The target was the phage integrase SAM-like domain-containing protein from Xenorhabdus: MLRRAEKISWDELLEEYFRSHMLRPTTKRSYDEVKRGFVNFMGETMLPEEVTHRDVLRWRCYLLGQKKQSVHSWNNKVVHLWAIFNFGIEKRLLPNSQNPFNGVTGKK

The starting binder was a nanobody, numbered sequentially along its chain: QVQLVESGGGLVQTGGSLRLSCAASGRTSSNDVYGWFRQAPGKEREFVSSIYPALDLTFYANSVKGRFTISRDNAKNTVYLQMNSLKAEDTAVYYCAAGDIYRVNGNDPEDWDYWGQGTQVTVSS

Here is the predicted structure of the unmutated complex.
């Protein structure tokens, strides 16, 4: 297993994601917006690899409970971040063994 | 390369039901996303529903919520759209689509890589 020499930032992770996938500008903006919303909630100093399942559930409670966002809006954010983390884990850019966004979608 | 073949369209009265099928063949992946879009004459192709197998997740356009249900038979590699309580405004050609979870932006047809030829659904009074 390749040992990582340094920890990837959010911007670096997203740059690698965009380099690996041919996305239209509007789709890139969607990813940027979702990432920015999550980072603003978690704090600027948190690295992607430090995100836990509990952190994601706290964000869900904040968005659905306090900000009154719909389950549909939440699930759409989950798709974006799940894809980013799945990519990062598969490419060994993240040391995580499991995606923190697994099993967090809502049904209504 | 993925091939998609829709079936199950037809003529139905208002209030009726139809079940559309989309058989996927060729190279498929657990990260594939499947969707239904529709296009009425003179209108742009619009999102109806999608299913994300990797996340066990479905989405619906507001106009079809509560009336339509998307599902998937993994063993048959087939996606279904159960359409209940059909209305005149549901009249359209329905298209099955497949895309990559890393590329699709849900509602936007341009992000979907593979498309079927479509099946006509006509709802009459």
């Amino acid at each position: 297993m390749l040992r990582r020499a340094e920890k990837i930032s959010w911007d670096e992770l997203l740059e690698e994601y965009f380099r690996s996938h041919m996305l239209r500008p509007t789709t890139k903006r969607s990813y940027d917006e979702v990432k920015r919303g999550f980072v603003n909630f978690m704090g600027e100093t948190m690295l992607p690899e430090e995100v836990t399942h509990r952190d994601v559930l706290r964000w869900r409670c904040y968005l659905l409970g306090q900000k009154k966002q719909s389950v549909h809006s939440w699930n759409n954010k989950v798709v974006h971040l799940w894809a980013i983390f799945n990519f990062g884990i598969e490419k060994r850019l993240l040391p995580n063994s499991q995606n923190p966004f697994n099993g967090v979608t809502g049904k209504k | 390369q993925v091939q998609l073949v829709e079936s199950g369209g037809g003529l139905v009265q208002t209030g009726g039901s139809l079940r559309l099928s989309c058989a996927a063949s060729g190279r498929t992946s657990s990260n594939d996303v499947y969707g239904w879009f529709r296009q009425a004459p003179g209108k742009e192709r619009e999102f109806v529903s999608s299913i994300y197998p990797a996340l066990d997740l479905t989405f619906y356009a507001n106009s079809v919520k509560g009336r339509f249900t998307i599902s998937r038979d993994n063993a048959k590699n087939t996606v279904y759209l159960q359409m209940n309580s059909l209305k005149a405004e549901d009249t359209a050609v329905y298209y099955c689509a497949a895309g990559d979870i890393y590329r699709v932006n849900g509602n936007d047809p341009e992000d979907w890589d593979y498309w079927g030829q479509g099946t006509q659904v006509t709802v009459s009074s």

All structures and binding effects were computed rather than measured.

## Mutant 1: Tyr102Ile and Arg103Asp

Tyr102Ile with Arg103Asp, in the binder's CDR3 loop, was expected to weaken binding greatly. Tyr102 had rested against target Tyr17, His21, Ala83 and Phe87, hydrogen-bonding to Asn86, Glu90 and, through backbone, Tyr17. Arg103 had lain on target Leu23 and bonded to the Met22 backbone. No reliable complex emerged, perhaps because both new side chains were too short.

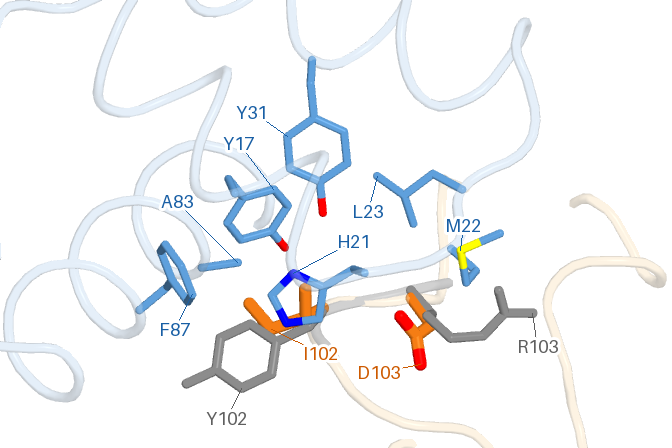
Tyr102Ile and Arg103Asp overlaid on the earlier pose near target Tyr17, His21 and Leu23, with old side chains gray, new ones orange and target residues blue. Dashes in these pictures mark polar contacts in a single prediction; some don't hold up in repeat predictions, and the text doesn't count them.

## Mutant 2: Ala54Gly and Leu55Phe

Ala54Gly with Leu55Phe, in CDR2, tended to worsen predicted binding sharply and left the pose uncertain. Both original residues had touched target Trp82, and Leu55 also met Val79. Glycine removed a methyl group and phenylalanine added bulk, either of which might have spoiled this hydrophobic fit.

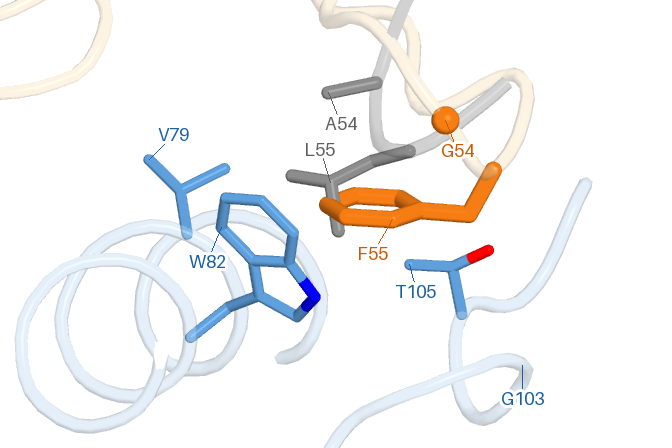
Ala54Gly and Leu55Phe beside target Val79 and Trp82.

## Mutant 3: Leu55Asp and Arg103Gln

With Leu55Asp and Arg103Gln included, the binder was predicted to fall far short of the parent sequence, the best design so far. No dependable pose remained. Aspartate was probably costly to bury against target Val79 and Trp82, while glutamine offered less reach toward Met22.

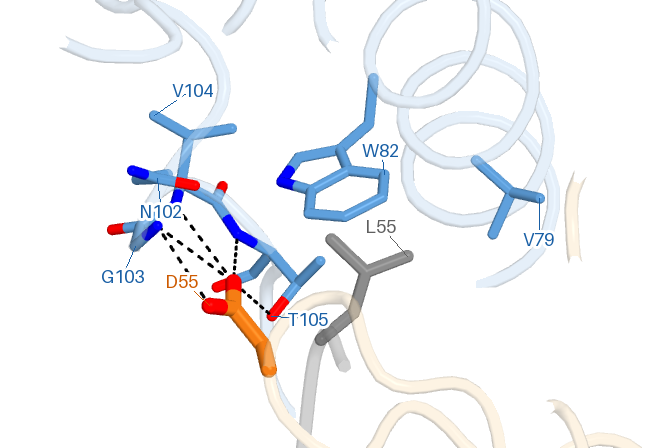
Leu55Asp beside target Val79 and Trp82.

## Mutant 4: Tyr52Phe and Arg103Glu

The Tyr52Phe, Arg103Glu mutant was computed to be far less able to bind, and its placement was unresolved. Phenylalanine preserved the CDR2 ring that had met target Val79. The charge reversal beside target Met22 and Leu23 seemed the likelier cause, although neither replacement was tested alone.

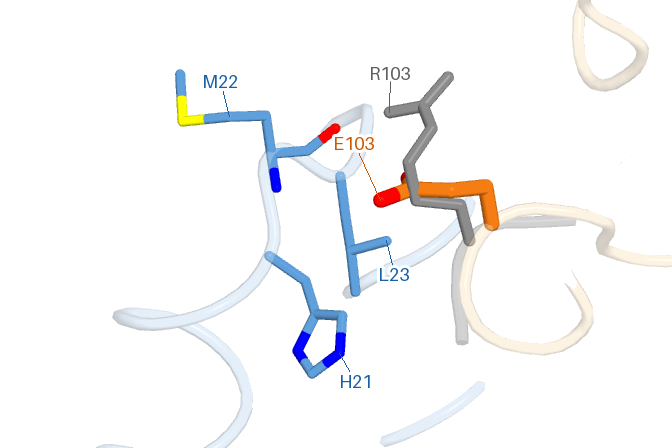
Arg103Glu beside target His21, Met22 and Leu23.

## Mutant 5: Ala54Val and Arg103Gly

Ala54Val with Arg103Gly gave a predicted loss of affinity, without a trustworthy pose. Valine may have crowded target Trp82, and glycine left no side chain to cover Leu23.

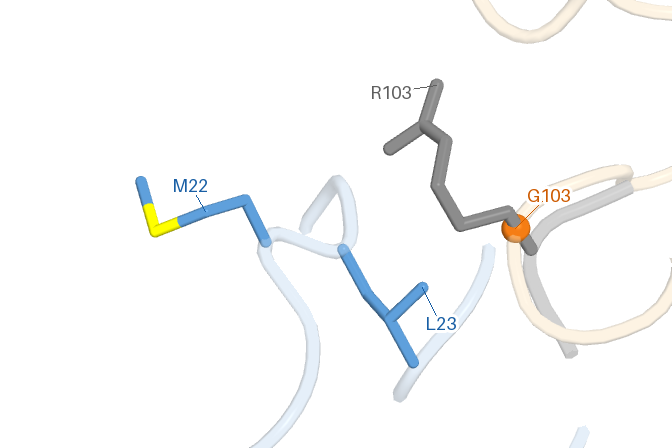
Arg103Gly beside target Met22 and Leu23.

## Mutant 6: Tyr102Asn and Asp108Glu

Tyr102Asn with Asp108Glu was expected to weaken binding severely, and no convincing complex formed. Asparagine probably could not span tyrosine's site from target Tyr17 to Glu90. Glutamate kept the charge that had paired CDR3's Asp108 with target Arg24, but lengthened the side chain.

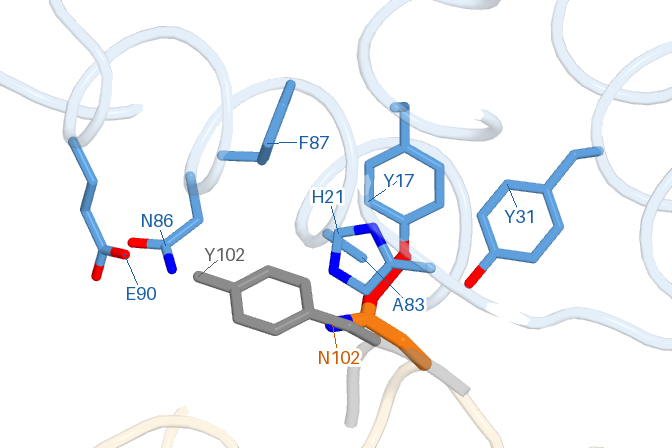
Tyr102Asn near target Tyr17, His21 and Glu90.

## Mutant 7: Asp56Leu and Tyr102Lys

Asp56Leu with Tyr102Lys tended to leave predicted binding about the same. Lysine retained the backbone bond to target Tyr17 and the packing on Tyr17, His21 and Phe87. It lost Ala83 and Asn86 but formed a salt bridge with Glu90, suggesting that a long cation could substitute for the ring. In CDR2, Asp56 had only grazed target Lys107, and leucine found no lasting partner. The parent sequence was retained.

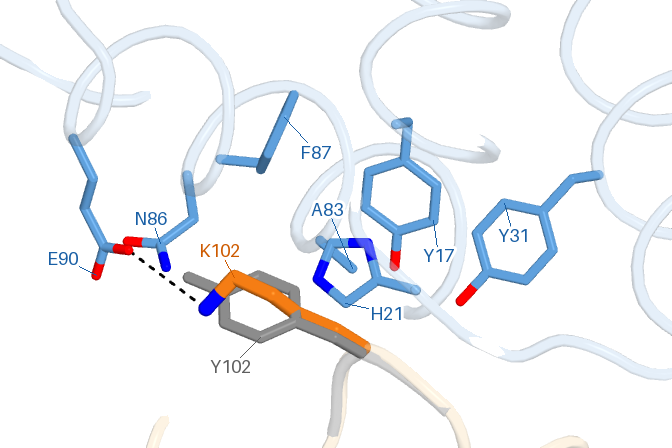
Tyr102Lys near target Tyr17, His21, Phe87 and Glu90.

## Mutant 8: Ala54Ile and Asp56Gly

A binder carrying Ala54Ile and Asp56Gly was predicted to underperform the parent sequence, with no settled pose. Isoleucine may have been too large beside target Trp82, while glycine removed an acid near Lys107 and could have loosened the loop.

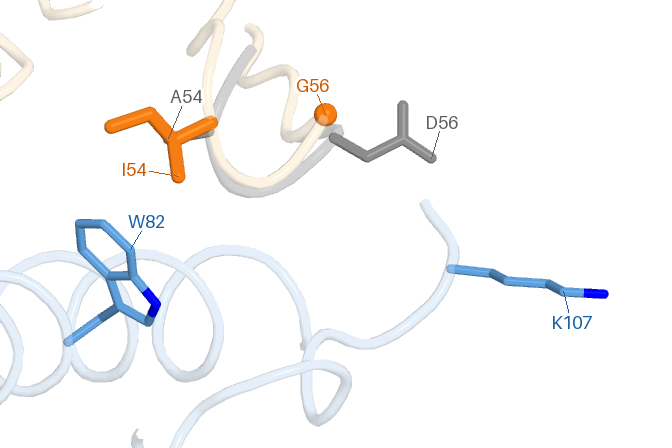
Ala54Ile and Asp56Gly near target Trp82 and Lys107.

## Mutant 9: Leu55Ser and Asn105Lys

Leu55Ser with Asn105Lys left the modelled binder far less able to bind, and its position doubtful. Serine offered little nonpolar surface to target Val79 and Trp82. CDR3's Asn105 had touched target Thr27 and hydrogen-bonded to Ser30, a close fit that lysine perhaps overshot.

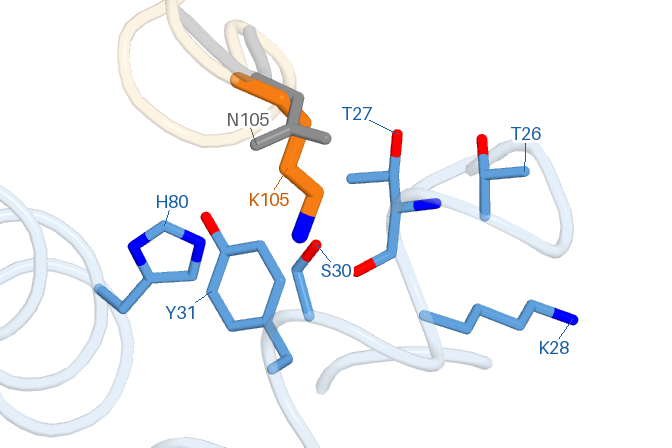
Asn105Lys overlaid on the earlier pose near target Thr27, Ser30 and His80.

## Mutant 10: Gly106Tyr and Glu110Trp

Gly106Tyr with Glu110Trp, both in CDR3, brought a large predicted gain in affinity. Where glycine had made no stable contact, tyrosine packed against target His72 and Asn76 and hydrogen-bonded to His72. Trp110 gave up glutamate's salt bridge with target Arg24 but still lay against it, as aromatic rings often do with arginine. The added surface apparently outweighed that loss and the loss of binder Asn105's contacts with Thr27 and Ser30. Both replacements entered the parent sequence.

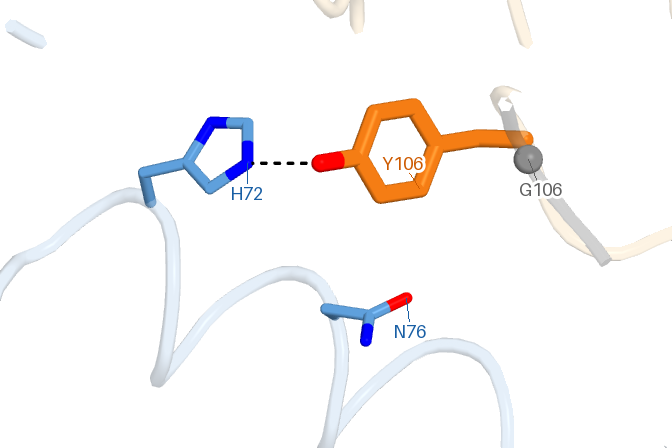
Gly106Tyr beside target His72 and Asn76.

## Mutant 11: Leu55Tyr and Tyr102Phe

Leu55Tyr with Tyr102Phe was expected to weaken binding greatly, and yielded no credible pose. Phenylalanine lacked the hydroxyl needed for side-chain bonds to target Asn86 and Glu90, while tyrosine at binder position 55 may have overfilled the space beside Val79 and Trp82.

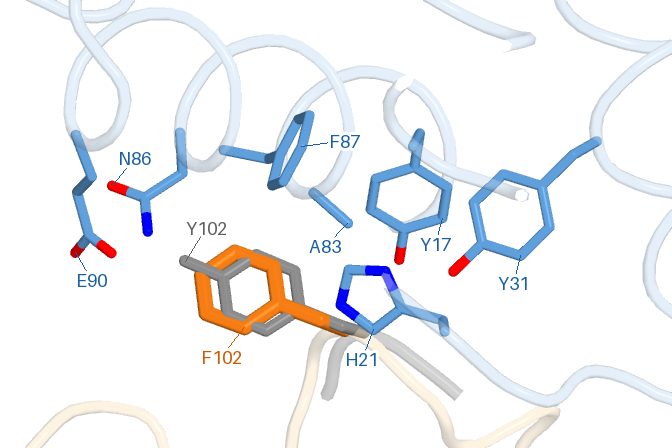
Tyr102Phe near target Tyr17, Asn86 and Glu90.

## Mutant 12: Leu55Thr and Arg103Glu

Leu55Thr with Arg103Glu tended to worsen predicted binding drastically, leaving the complex ill-defined. Threonine, short and polar, probably covered target Val79 and Trp82 poorly, and glutamate could not donate arginine's hydrogen bond to the Met22 backbone.

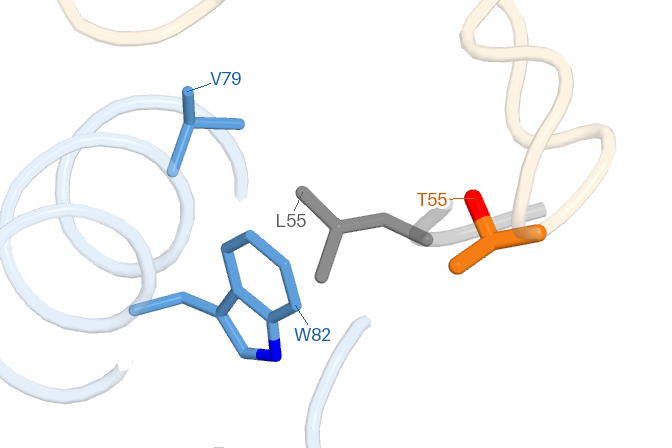
Leu55Thr overlaid on the earlier pose beside target Val79 and Trp82.

## Mutant 13: Leu57Ala and Tyr102Arg

With Leu57Ala and Tyr102Arg, the binder was predicted to outbind the parent sequence. Alanine, in CDR2, still touched target Asn75 and Thr105. Arg102 kept the His21 contact and the backbone bond to Tyr17, adding one to Tyr31, but shed tyrosine's other interactions.

Elsewhere, binder Leu55 and Ile101 gained backbone bonds to target Thr105 and Tyr31, respectively, and binder Asn105 returned to Thr27. The bonds from binder Arg103 to Met22 and Tyr106 to His72 disappeared. The benefit may have come from the loops reseating, and both replacements were carried forward.

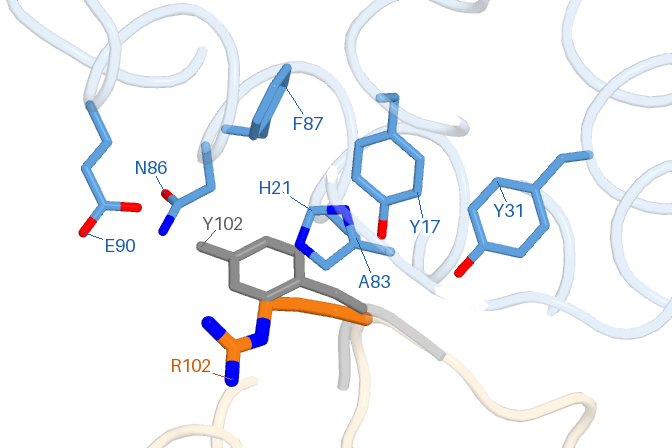
Tyr102Arg near target Tyr17, His21 and Tyr31.

## Mutant 14: Thr58Arg and Arg103Pro

The Thr58Arg, Arg103Pro mutant was computed to be much less able to bind. In CDR2, Thr58 had merely brushed target His72, whereas arginine brought a like charge close to Lys107. Proline abandoned target Leu23 and probably distorted CDR3, since binder Ile101 and Arg102 lost their backbone bonds to the target tyrosines. Renewed contact between binder Ala54 and Trp82 did not compensate.

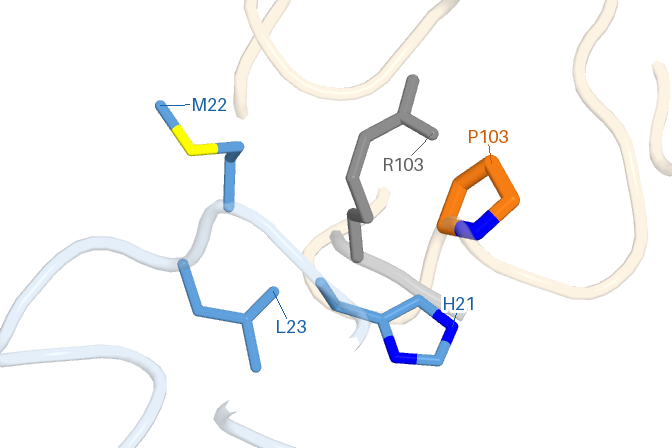
Arg103Pro beside target His21, Met22 and Leu23.

## Mutant 15: Asp56Gly and Tyr106Met

Asp56Gly with Tyr106Met produced a large predicted loss of affinity. Asp56 by now formed a salt bridge with target Lys107, whereas glycine only skimmed Thr105. Methionine held target Asn76 but lost His72. Binder Ile101 also lost its bond to Tyr31, and Asn105 those it had acquired to Ser30 and His80, suggesting a wider disturbance.

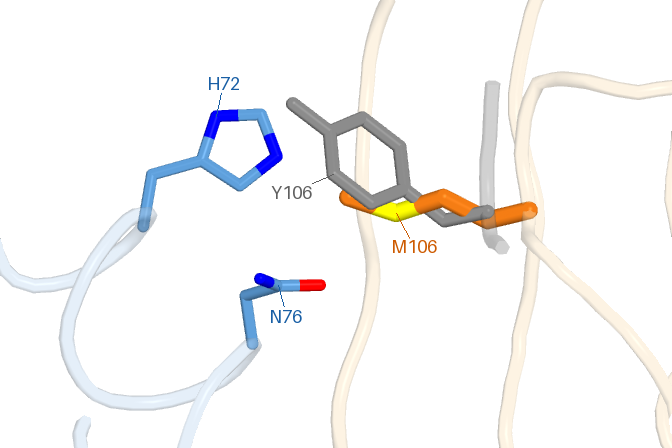
Tyr106Met beside target His72 and Asn76.

## Mutant 16: Val104Ile and Trp112Tyr

Val104Ile with Trp112Tyr, both in CDR3, was expected to improve binding. Valine had made only glancing contact with target Thr27, Tyr31 and His80, whereas Ile104 formed a backbone bond to Tyr31, perhaps because its extra carbon settled the loop. Neither residue at binder position 112 steadily touched the target, so any contribution there was presumably indirect. Binder Leu55 gained packing on target Thr105, while binder Asn105 lost a hydrogen bond to Thr27. Both replacements joined the parent sequence.

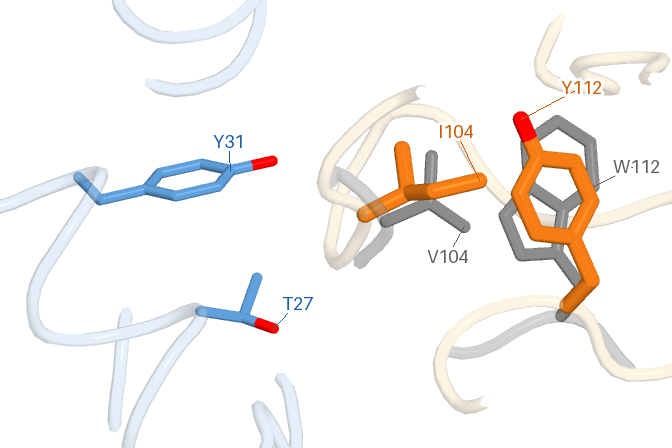
Val104Ile and Trp112Tyr, shown with target Thr27 and Tyr31.

## Mutant 17: Ile101Leu and Asn105Gly

Ile101Leu with Asn105Gly tended to worsen predicted binding steeply, with no reliable pose. Ile101 had combined packing on target Trp82 with its backbone bond to Tyr31, and leucine's different branching may have upset both. Glycine removed the side chain that had engaged target Thr27, Ser30 and His80.

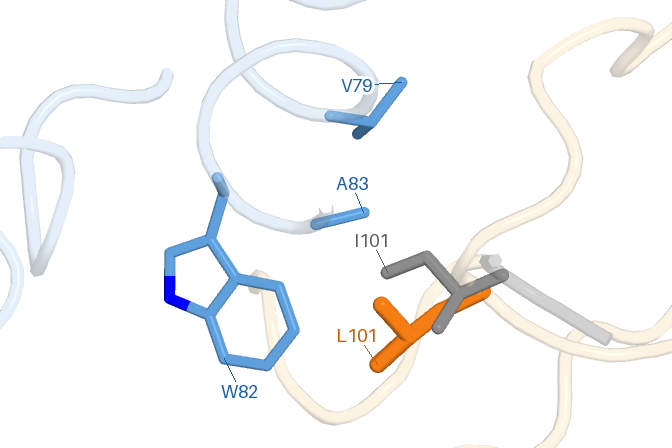
Ile101Leu overlaid on the earlier pose near target Val79, Trp82 and Ala83.

## Mutant 18: Arg102Leu and Arg103Ile

With Arg102Leu and Arg103Ile, the binder was predicted to trail the parent sequence badly, and could not be placed with certainty. The arginines had lain against target His21 and Leu23. Their shorter, nonpolar substitutes probably lacked the reach and polar tips suited to this region.

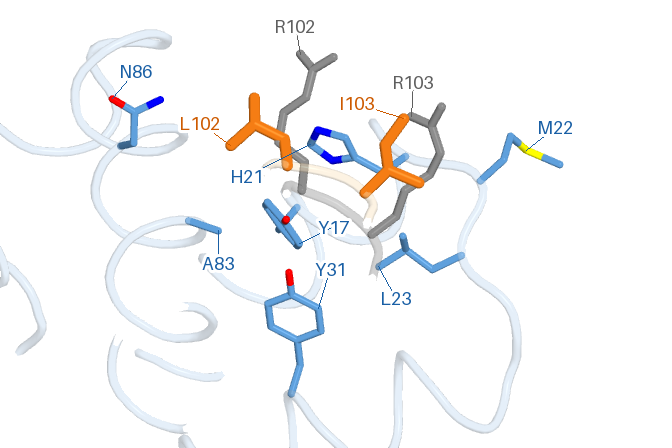
Arg102Leu and Arg103Ile near target Tyr17, His21 and Leu23.

## Mutant 19: Arg103Lys and Asn105Asp

Arg103Lys with Asn105Asp left the modelled binder less able to bind. Lysine still rested on target Leu23, and aspartate preserved asparagine's contacts with Thr27, Ser30 and His80, so the contacts did not explain the decline.

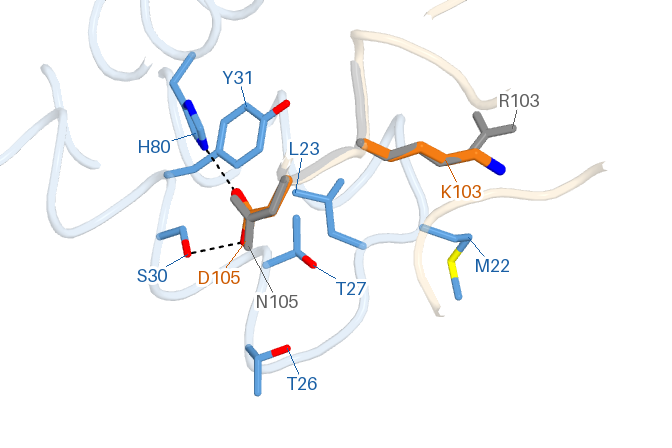
Arg103Lys and Asn105Asp near target Leu23, Thr27, Ser30 and His80.

## What the predictions favored

The best design was mutant 16, which combined Leu57Ala, Tyr102Arg, Val104Ile, Gly106Tyr, Glu110Trp and Trp112Tyr. It had a confidently modelled interface and was predicted to bind far better than the starting nanobody: QVQLVESGGGLVQTGGSLRLSCAASGRTSSNDVYGWFRQAPGKEREFVSSIYPALDATFYANSVKGRFTISRDNAKNTVYLQMNSLKAEDTAVYYCAAGDIRRINYNDPWDYDYWGQGTQVTVSS

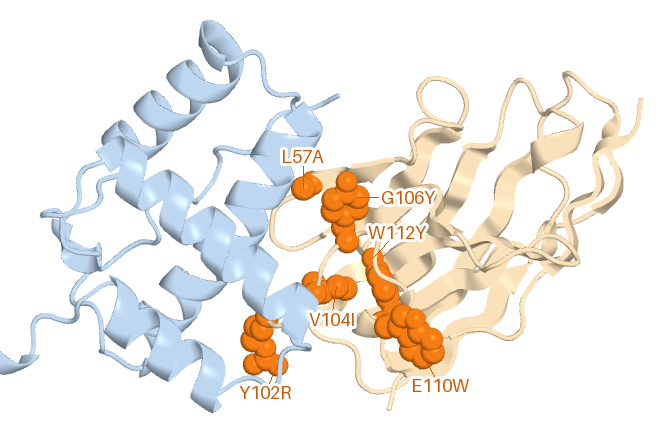
The final complex, with the target pale blue, the binder pale orange and side chains differing from the start as orange spheres.

Because replacements came in pairs, individual preferences remained inferences. Against target Val79 and Trp82, the predictions favored the binder's hydrophobic Tyr52, Ala54, Leu55 and Ile101, with a small residue at 54 and a medium aliphatic one at 55. Alanine sufficed at 57. Binder Phe59 and the framework residues Tyr60 and Lys65 met target His72, while Asp56 complemented Lys107.

In CDR3, they favored long side chains with hydrogen-bond-donating tips at 102 and 103, preferably arginine, beside target His21 and Leu23. Backbone bonds at binder positions 101, 102 and 104 anchored the loop to target Tyr17 and Tyr31. A compact, neutral Asn105 suited target Ser30 and His80, and aromatic Tyr106 suited Asn76. Binder Asp108, Asp111 and Trp110 surrounded target Arg24 with acids and a ring.

The predictions argued against resizing binder position 54, putting polar or aromatic residues at 55, short or wholly nonpolar residues at 102, or a positive charge near target Lys107. Every mutant that replaced binder Arg103 was predicted to bind less well.